User: What chemical problem does this site on a DUF3788 family protein from unclassified Bacteroides pose for a nanobody?

Expert: It mixes aromatic and aliphatic side chains with charged loops, so a binder has to cover greasy surface while accommodating the polar groups beside it. All structures and binding effects here are computed, not observed.

User: The target sequence is: MSENVFLSKDVNPTEELIKANLADNYAQLEEIRKFIDDTFGETLEEWKNYGEKIGWLLKKLYKKRNLFFITVCDGYFNVTFVFGDKAVDSIVDSEISPSLKTALMEARKYAEGRGLSIKVEDDIYLPDIKKLLQIKVNN

The starting nanobody, numbered sequentially rather than by an antibody scheme, is: EVKLVESGGGLVQPGGSLRLSCAASGSISRFQFVGWYRQTPGKQRDLVADIDPDGSATYGDSVKGRFTISRDNTKNTVYLQMNSLKPEDTAVYYCYGIKSIFARYWGQGTQVTVSS

Predicted starting complex, target first:
């Protein structure tokens, strides 16, 4: 059972559909986009379907690096980072919320790194996401 | 696209044994983890066992000591030896593989029924 509203590869996500599904939390997505534009400059967004179980994810690219993935759900979205060991060390030493540090340290280690998924249903984790973006870019 | 096909399921009495096989259409050596999940109706899939390329295995708590996972990279096959089977082991068993954090593959499933 997937929380992603965009599962079918035959239905391409659109900004109108994102706004409709996120409702009040579309503002949080726009704040993240604005932060990225203001801090890192020009970036790209690319949709990719990862199969029937995962569905469409929105990739945010900076200088061809994938900063994070967004999963659009009903009324909220998830931001997923993938961090290598150096970034994990930086996060542990940072002022990121302890719950996110715990989640990261408990995450299964893949060859590409550890995943950290953050549910954005209000503005509580926006400061953490901004700090994580800076750590991702610097590492 | 890697295809995973399970075999070896069936009906067995409590205390019995069964060996599941999972044949892959492509190389399993490229999988970071390959193994087995099981699902009873209306519940989420639970990890039974998986194994990495180095041979390090992880088992679900309810099957430790009773089940053994192994892999044969030359035959592109993963095995699950199930001993001392209990009625609570009744489920659909799915072969499962992970090539990357977002590249996950599932078999069609094979029914295992443990009943007297």
């Amino acid at each position: 059972m997937s929380e992603n509203v965009f599962l079918s590869k035959d239905v391409n996500p659109t900004e109108e559909l994102i706004k409709a599904n996120l409702a009040d939390n579309y503002a949080q997505l726009e704040e993240i986009r604005k932060f990225i534009d203001d801090t890192f400059g020009e970036t790209l967004e690319e949709w990719k379907n990862y199969g029937e179980k995962i569905g469409w994810l929105l990739k945010k690219l900076y200088k061809k690096r994938n900063l994070f993935f967004i999963t659009v759900c009903d009324g909220y979205f998830n931001v997923t980072f993938v961090f290598g060991d150096k970034a994990v060390d930086s996060i542990v030493d940072s002022e990121i919320s302890p719950s996110l540090k715990t989640a990261l340290m408990e995450a299964r280690k893949y060859a590409e790194g550890r995943g950290l998924s953050i549910k954005v249903e209000d503005d509580i984790y926006l400061p953490d996401i901004k700090k994580l973006l800076q750590i991702k870019v610097n590492n | 696209e890697v295809k995973l096909v399970e075999s070896g399921g069936g009906l067995v009495q409590p205390g019995g044994s069964l060996r599941l096989s999972c044949a892959a259409s492509g190389s399993i050596s490229r999988f970071q983890f390959v193994g087995w999940y099981r699902q009873t109706p209306g519940k989420q899939r639970d990890l039974v066992a998986d194994i990495d390329p180095d041979g390090s295995a992880t088992y679900g708590d309810s099957v430790k000591g009773r089940f053994t996972i192994s892999r044969d990279n030359t035959k592109n096959t993963v095995y699950l030896q199930m001993n001392s089977l209990k009625p609570e082991d009744t489920a659909v068993y799915y072969c499962y593989g992970i090539k990357s954090i977002f590249a996950r593959y599932w078999g069609q499933g094979t029914q295992v029924t443990v009943s007297s």

If Q32D in CDR1 were the only change, would binding stay the same?

Expert: No, it is predicted to fall sharply. Binder Q32 rests on target Y110 and A111, hydrogen bonding to the A111 backbone and to E112. The variant has no reliable pose. Aspartate is shorter, cannot donate those bonds and may repel E112.

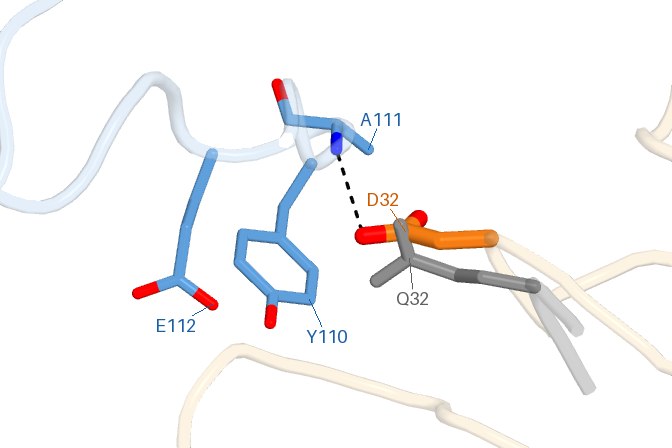
Q32D beside target Y110, A111 and E112, with the old side chain gray, the new one orange and target residues blue. Here and below, any dashes link polar atoms that lie close in one sampled model; the text counts only contacts that most of the models share.

User: Should Q32N be avoided?

Expert: Yes, predicted binding drops steeply, again without a dependable pose. Asparagine keeps the amide but is one carbon shorter, which suggests that reach matters even without a charge.

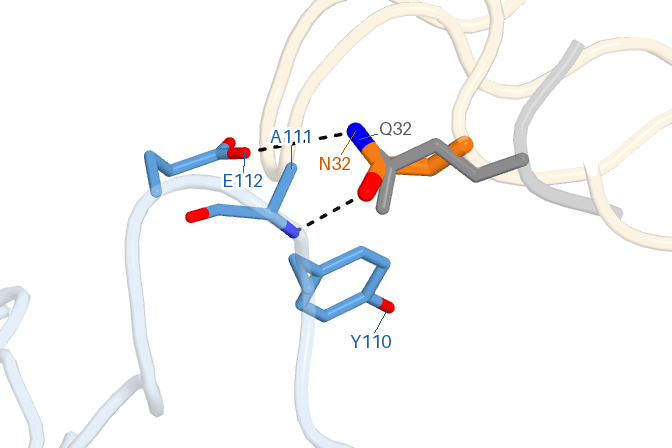
Q32N beside target Y110, A111 and E112.

User: Is A103V in CDR3 bad news for binding?

Expert: No, modelled binding rises, and this becomes the current lead. Neither residue touches the target consistently at this step, so contacts leave the gain unexplained.

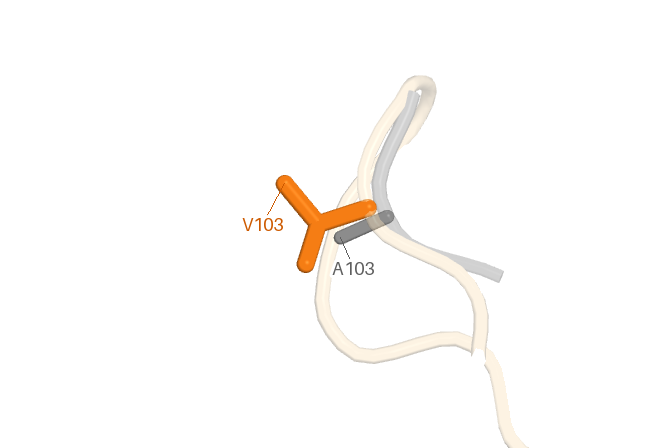
A103V, with no target residue near enough to draw.

User: Is complex formation favoured or disfavoured by F102I in CDR3?

Expert: Neither, by prediction, so the lead stands. Isoleucine covers target Y50, L57 and F69 as phenylalanine does, so this hydrophobic patch seems not to need a ring. Binder R45 also stops sitting near the like-charged target K53, with no net benefit.

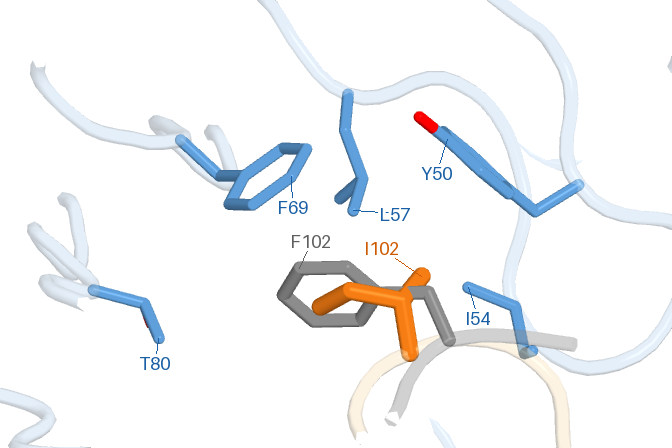
F102I among target Y50, I54, L57, F69 and T80.

User: Do F33Y in CDR1 and F102Y together make a better or worse binder?

Expert: A far worse one, as computed, with no trustworthy pose. In the current lead, F33 lies against target R108 and Y110, and F102 against the hydrophobic patch. Either added hydroxyl could be costly to bury, but this step cannot separate them.

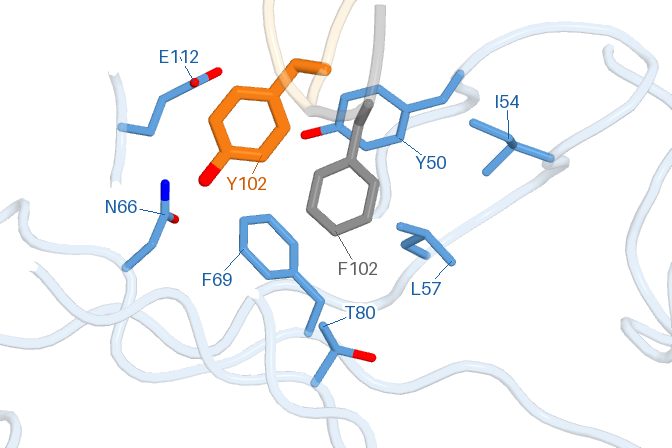
F102Y, laid onto the earlier design's pose, near target Y50, I54, L57, F69 and T80.

User: Is the variant with I98L and I101E, both in CDR3, a weaker or stronger partner?

Expert: Much weaker, the model suggests, and no pose is convincing. Binder I98 touches target Y110, while I101 nestles against V82, Y110 and E112 and bonds to E112 through its backbone. A carboxylate in that partly greasy, acidic spot is a plausible culprit, though I98L may contribute.

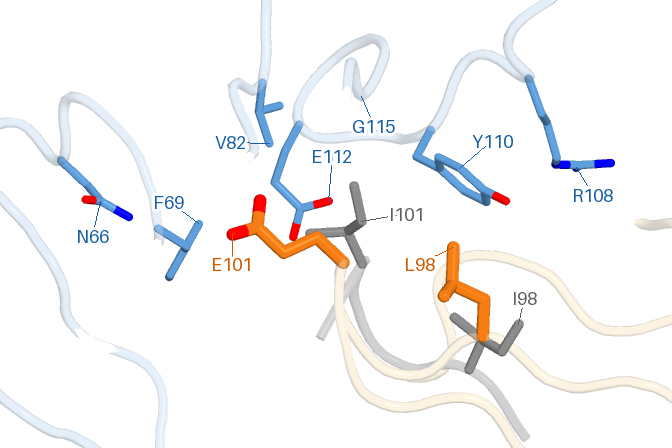
I98L and I101E near target V82, R108, Y110 and E112.

User: With I101F as the only difference from the current lead, would binding hold steady?

Expert: No, it is expected to decrease. The backbone bond to target E112 survives, but the ring trades packing on E112 for T80 and G115 while staying on V82 and Y110. It may fit less well than a compact aliphatic chain.

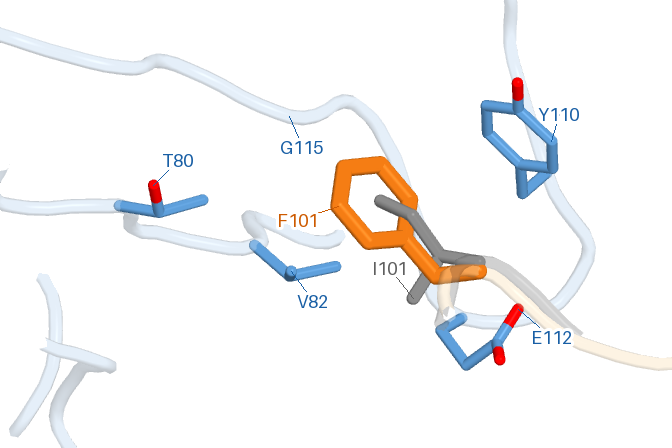
I101F among target T80, V82, Y110, E112 and G115.

User: Is F102L one to avoid?

Expert: Not necessarily; it is predicted to be neutral and is not kept. Leucine meets the same target Y50, L57 and F69, another sign that this patch accepts different hydrophobic shapes.

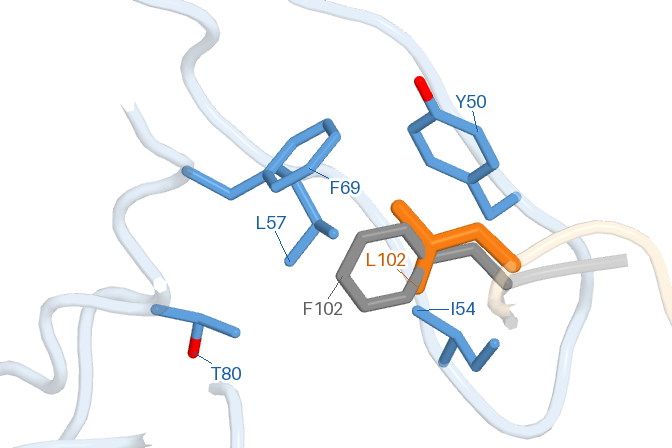
F102L among target Y50, I54, L57, F69 and T80.

User: Does F102W spell trouble for binding?

Expert: No, it is neutral news in the model, and the lead is unchanged. Tryptophan adds target I54 and T80 to the existing contacts. There seems to be room for bulk, but no reward for it.

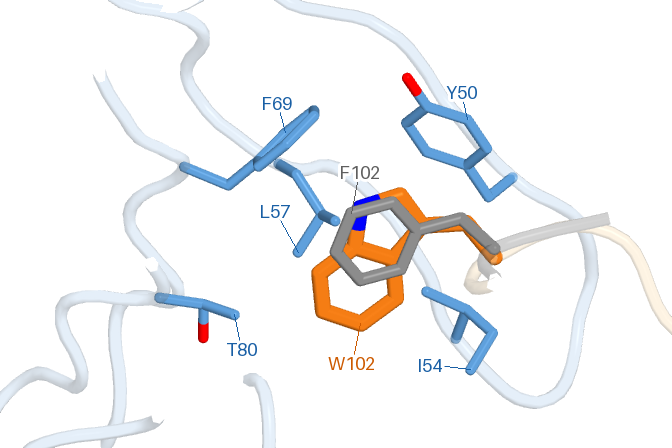
F102W among target Y50, I54, L57, F69 and T80.

User: Does Y96Q, at the base of CDR3, favour or disfavour the complex?

Expert: It favours it, by prediction, and joins A103V in the current lead. The tyrosine only grazes target R108, and glutamine makes no lasting contact, so the interface offers no clear reason.

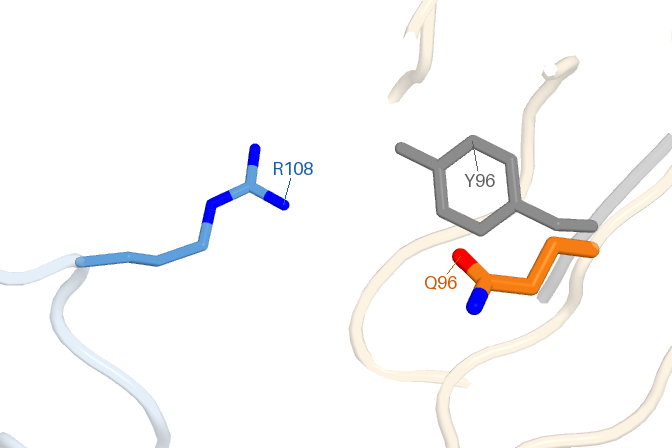
Y96Q near target R108.

User: Does Q32I turn this into a better or worse binder?

Expert: A much worse one, as modelled. Isoleucine still touches target A111 but loses Y110 and the hydrogen bonds to A111 and E112. With the aspartate and asparagine results, this implies a need for both glutamine's length and its amide.

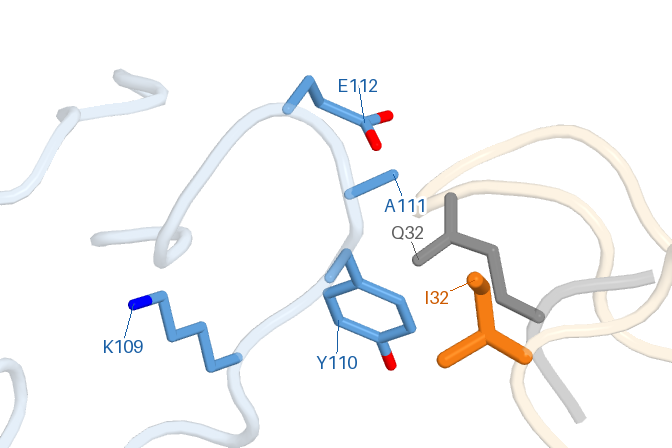
Q32I beside target K109, Y110, A111 and E112.

User: Is a variant combining I98L with R104H in CDR3 a weaker or stronger partner?

Expert: Far weaker, the prediction indicates. Leucine stays on target Y110, but histidine loses arginine's hydrogen bond to that residue and merely brushes I54, and the binder shifts position. The lost bond may matter, yet neither substitution is tested alone.

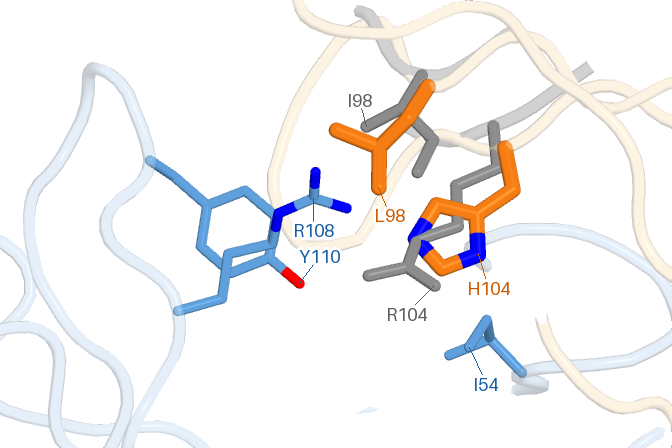
I98L and R104H near target I54, R108 and Y110.

User: If I98D and F102I were the only differences, would binding remain the same?

Expert: No, computed binding increases, and both enter the current lead. D98 keeps contact with target Y110, hydrogen bonds to it and forms a salt bridge with R108. I102 holds target Y50, L57 and F69 but releases I54. Binder I101 gains target R114 and G115, and binder R45 is no longer near target K53. Since F102I alone is neutral in an earlier lead, aspartate's polar pairing is the likelier cause.

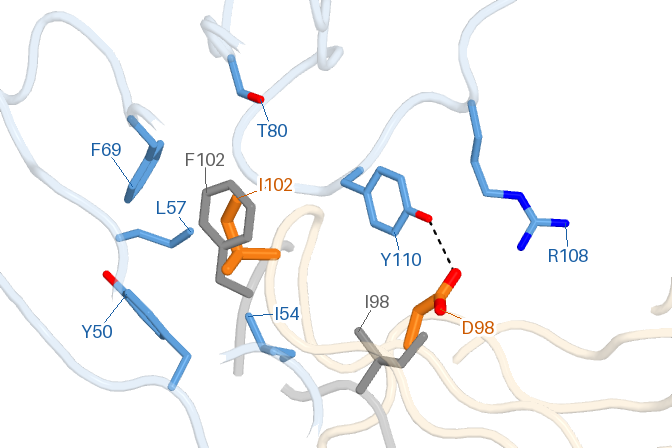
I98D and F102I near target Y50, L57, F69, R108 and Y110.

User: Should I101W be avoided?

Expert: Yes, predicted binding plunges. Tryptophan reaches target F69 and T80 but gives up R114, G115 and the backbone bond to E112. As with phenylalanine, the ring is probably too bulky, this time enough to disturb the backbone.

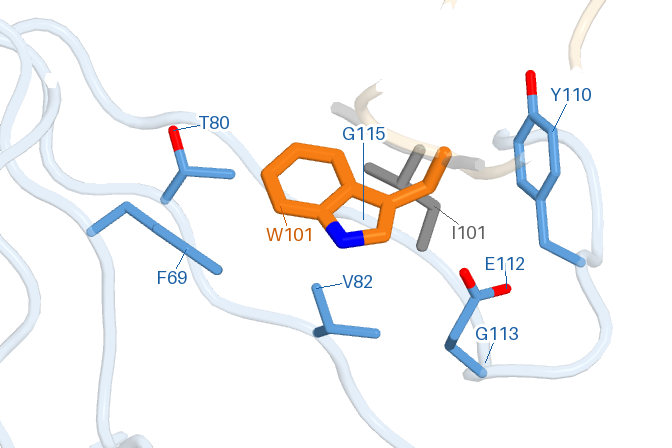
I101W among target F69, T80, V82, Y110 and E112.

User: Is I101L bad news?

Expert: No, it is expected to be neutral, and isoleucine stays. Leucine preserves the packing on target V82, Y110, E112, R114 and G115, along with the backbone bond. Aliphatic size seems to count more than branching.

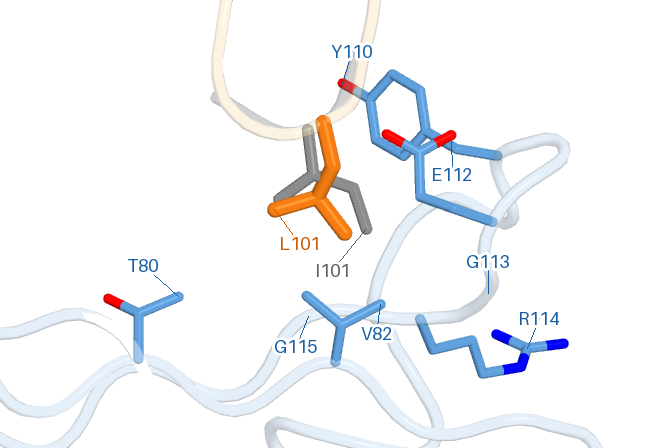
I101L among target V82, Y110, E112, R114 and G115.

User: Is complex formation favoured or disfavoured by D50Y in the binder's CDR2?

Expert: Favoured, in the model, making this the current lead. The aspartate's salt bridge with target R108 gives way to a glancing tyrosine contact, which does not explain the gain. Perhaps binder D98 makes a second acid there dispensable.

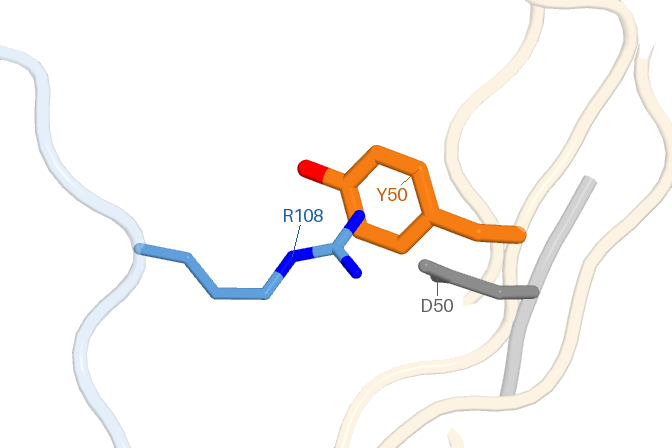
Binder D50Y near target R108.

User: Does F33T make a better or worse binder?

Expert: Considerably worse, by prediction. Threonine touches and hydrogen bonds to target R108, and binder Y37 also gains a bond to it, but contact with target Y110 disappears. The new bonds apparently cannot replace the ring's packing.

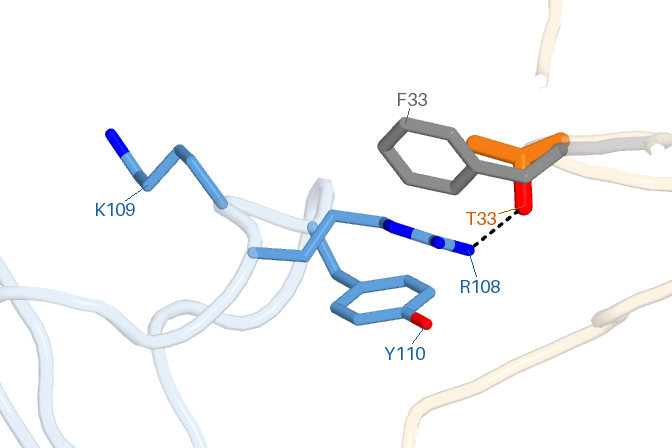
F33T beside target R108, K109 and Y110.

User: Is the F33M variant a weaker or stronger partner?

Expert: Much weaker, it appears from the model. Methionine likewise keeps target R108 and loses Y110, with binder Y37 again bonding to R108. Hydrophobicity alone seems insufficient; phenylalanine's flat face probably lets it span both residues.

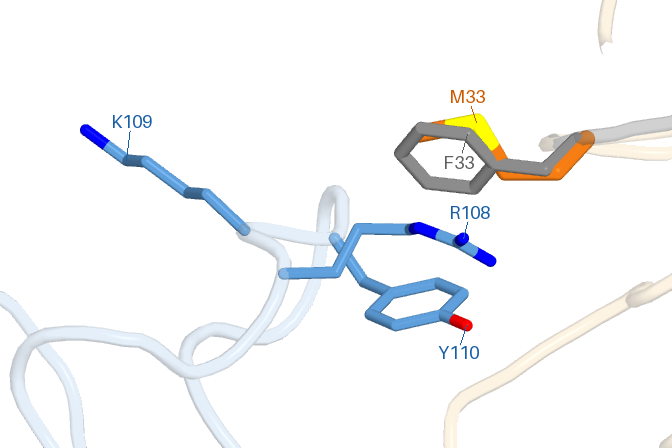
F33M beside target R108, K109 and Y110.

User: Which design comes out best overall?

Expert: The one carrying D50Y, Y96Q, I98D, F102I and A103V, predicted to bind far better than the start. In its confidently modelled interface, V103 now touches target I54. Binder E1 rests on target G51 and bonds to the E52 backbone, despite sharing that residue's charge.

Its sequence is: EVKLVESGGGLVQPGGSLRLSCAASGSISRFQFVGWYRQTPGKQRDLVAYIDPDGSATYGDSVKGRFTISRDNTKNTVYLQMNSLKPEDTAVYYCQGDKSIIVRYWGQGTQVTVSS

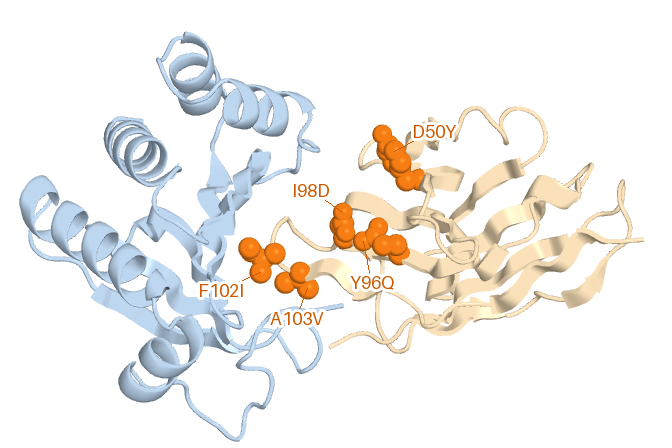
The final complex, with the target pale blue, the binder pale orange and side chains that differ from the start as orange spheres.

User: So what does this target want from a binder?

Expert: The predictions favour a close fit to the target loop from R108 to E112. That means glutamine at binder position 32 to bond with A111 and E112, phenylalanine at 33 across R108 and Y110, and probably aspartate at 98 to pair with both. Position 101 suits isoleucine or leucine, with its backbone bonded to E112. Position 102 accepts varied hydrophobic side chains against target Y50, L57 and F69. Binder Y50, Q96 and V103 are also favoured, for unclear reasons.

The predictions argue against shorter or nonpolar residues at 32, losing the ring at 33, and aromatic bulk at 101. Tyrosine at 33 or 102, leucine at 98, glutamate at 101 and histidine at 104 remain suspect, though each appears only in paired substitutions.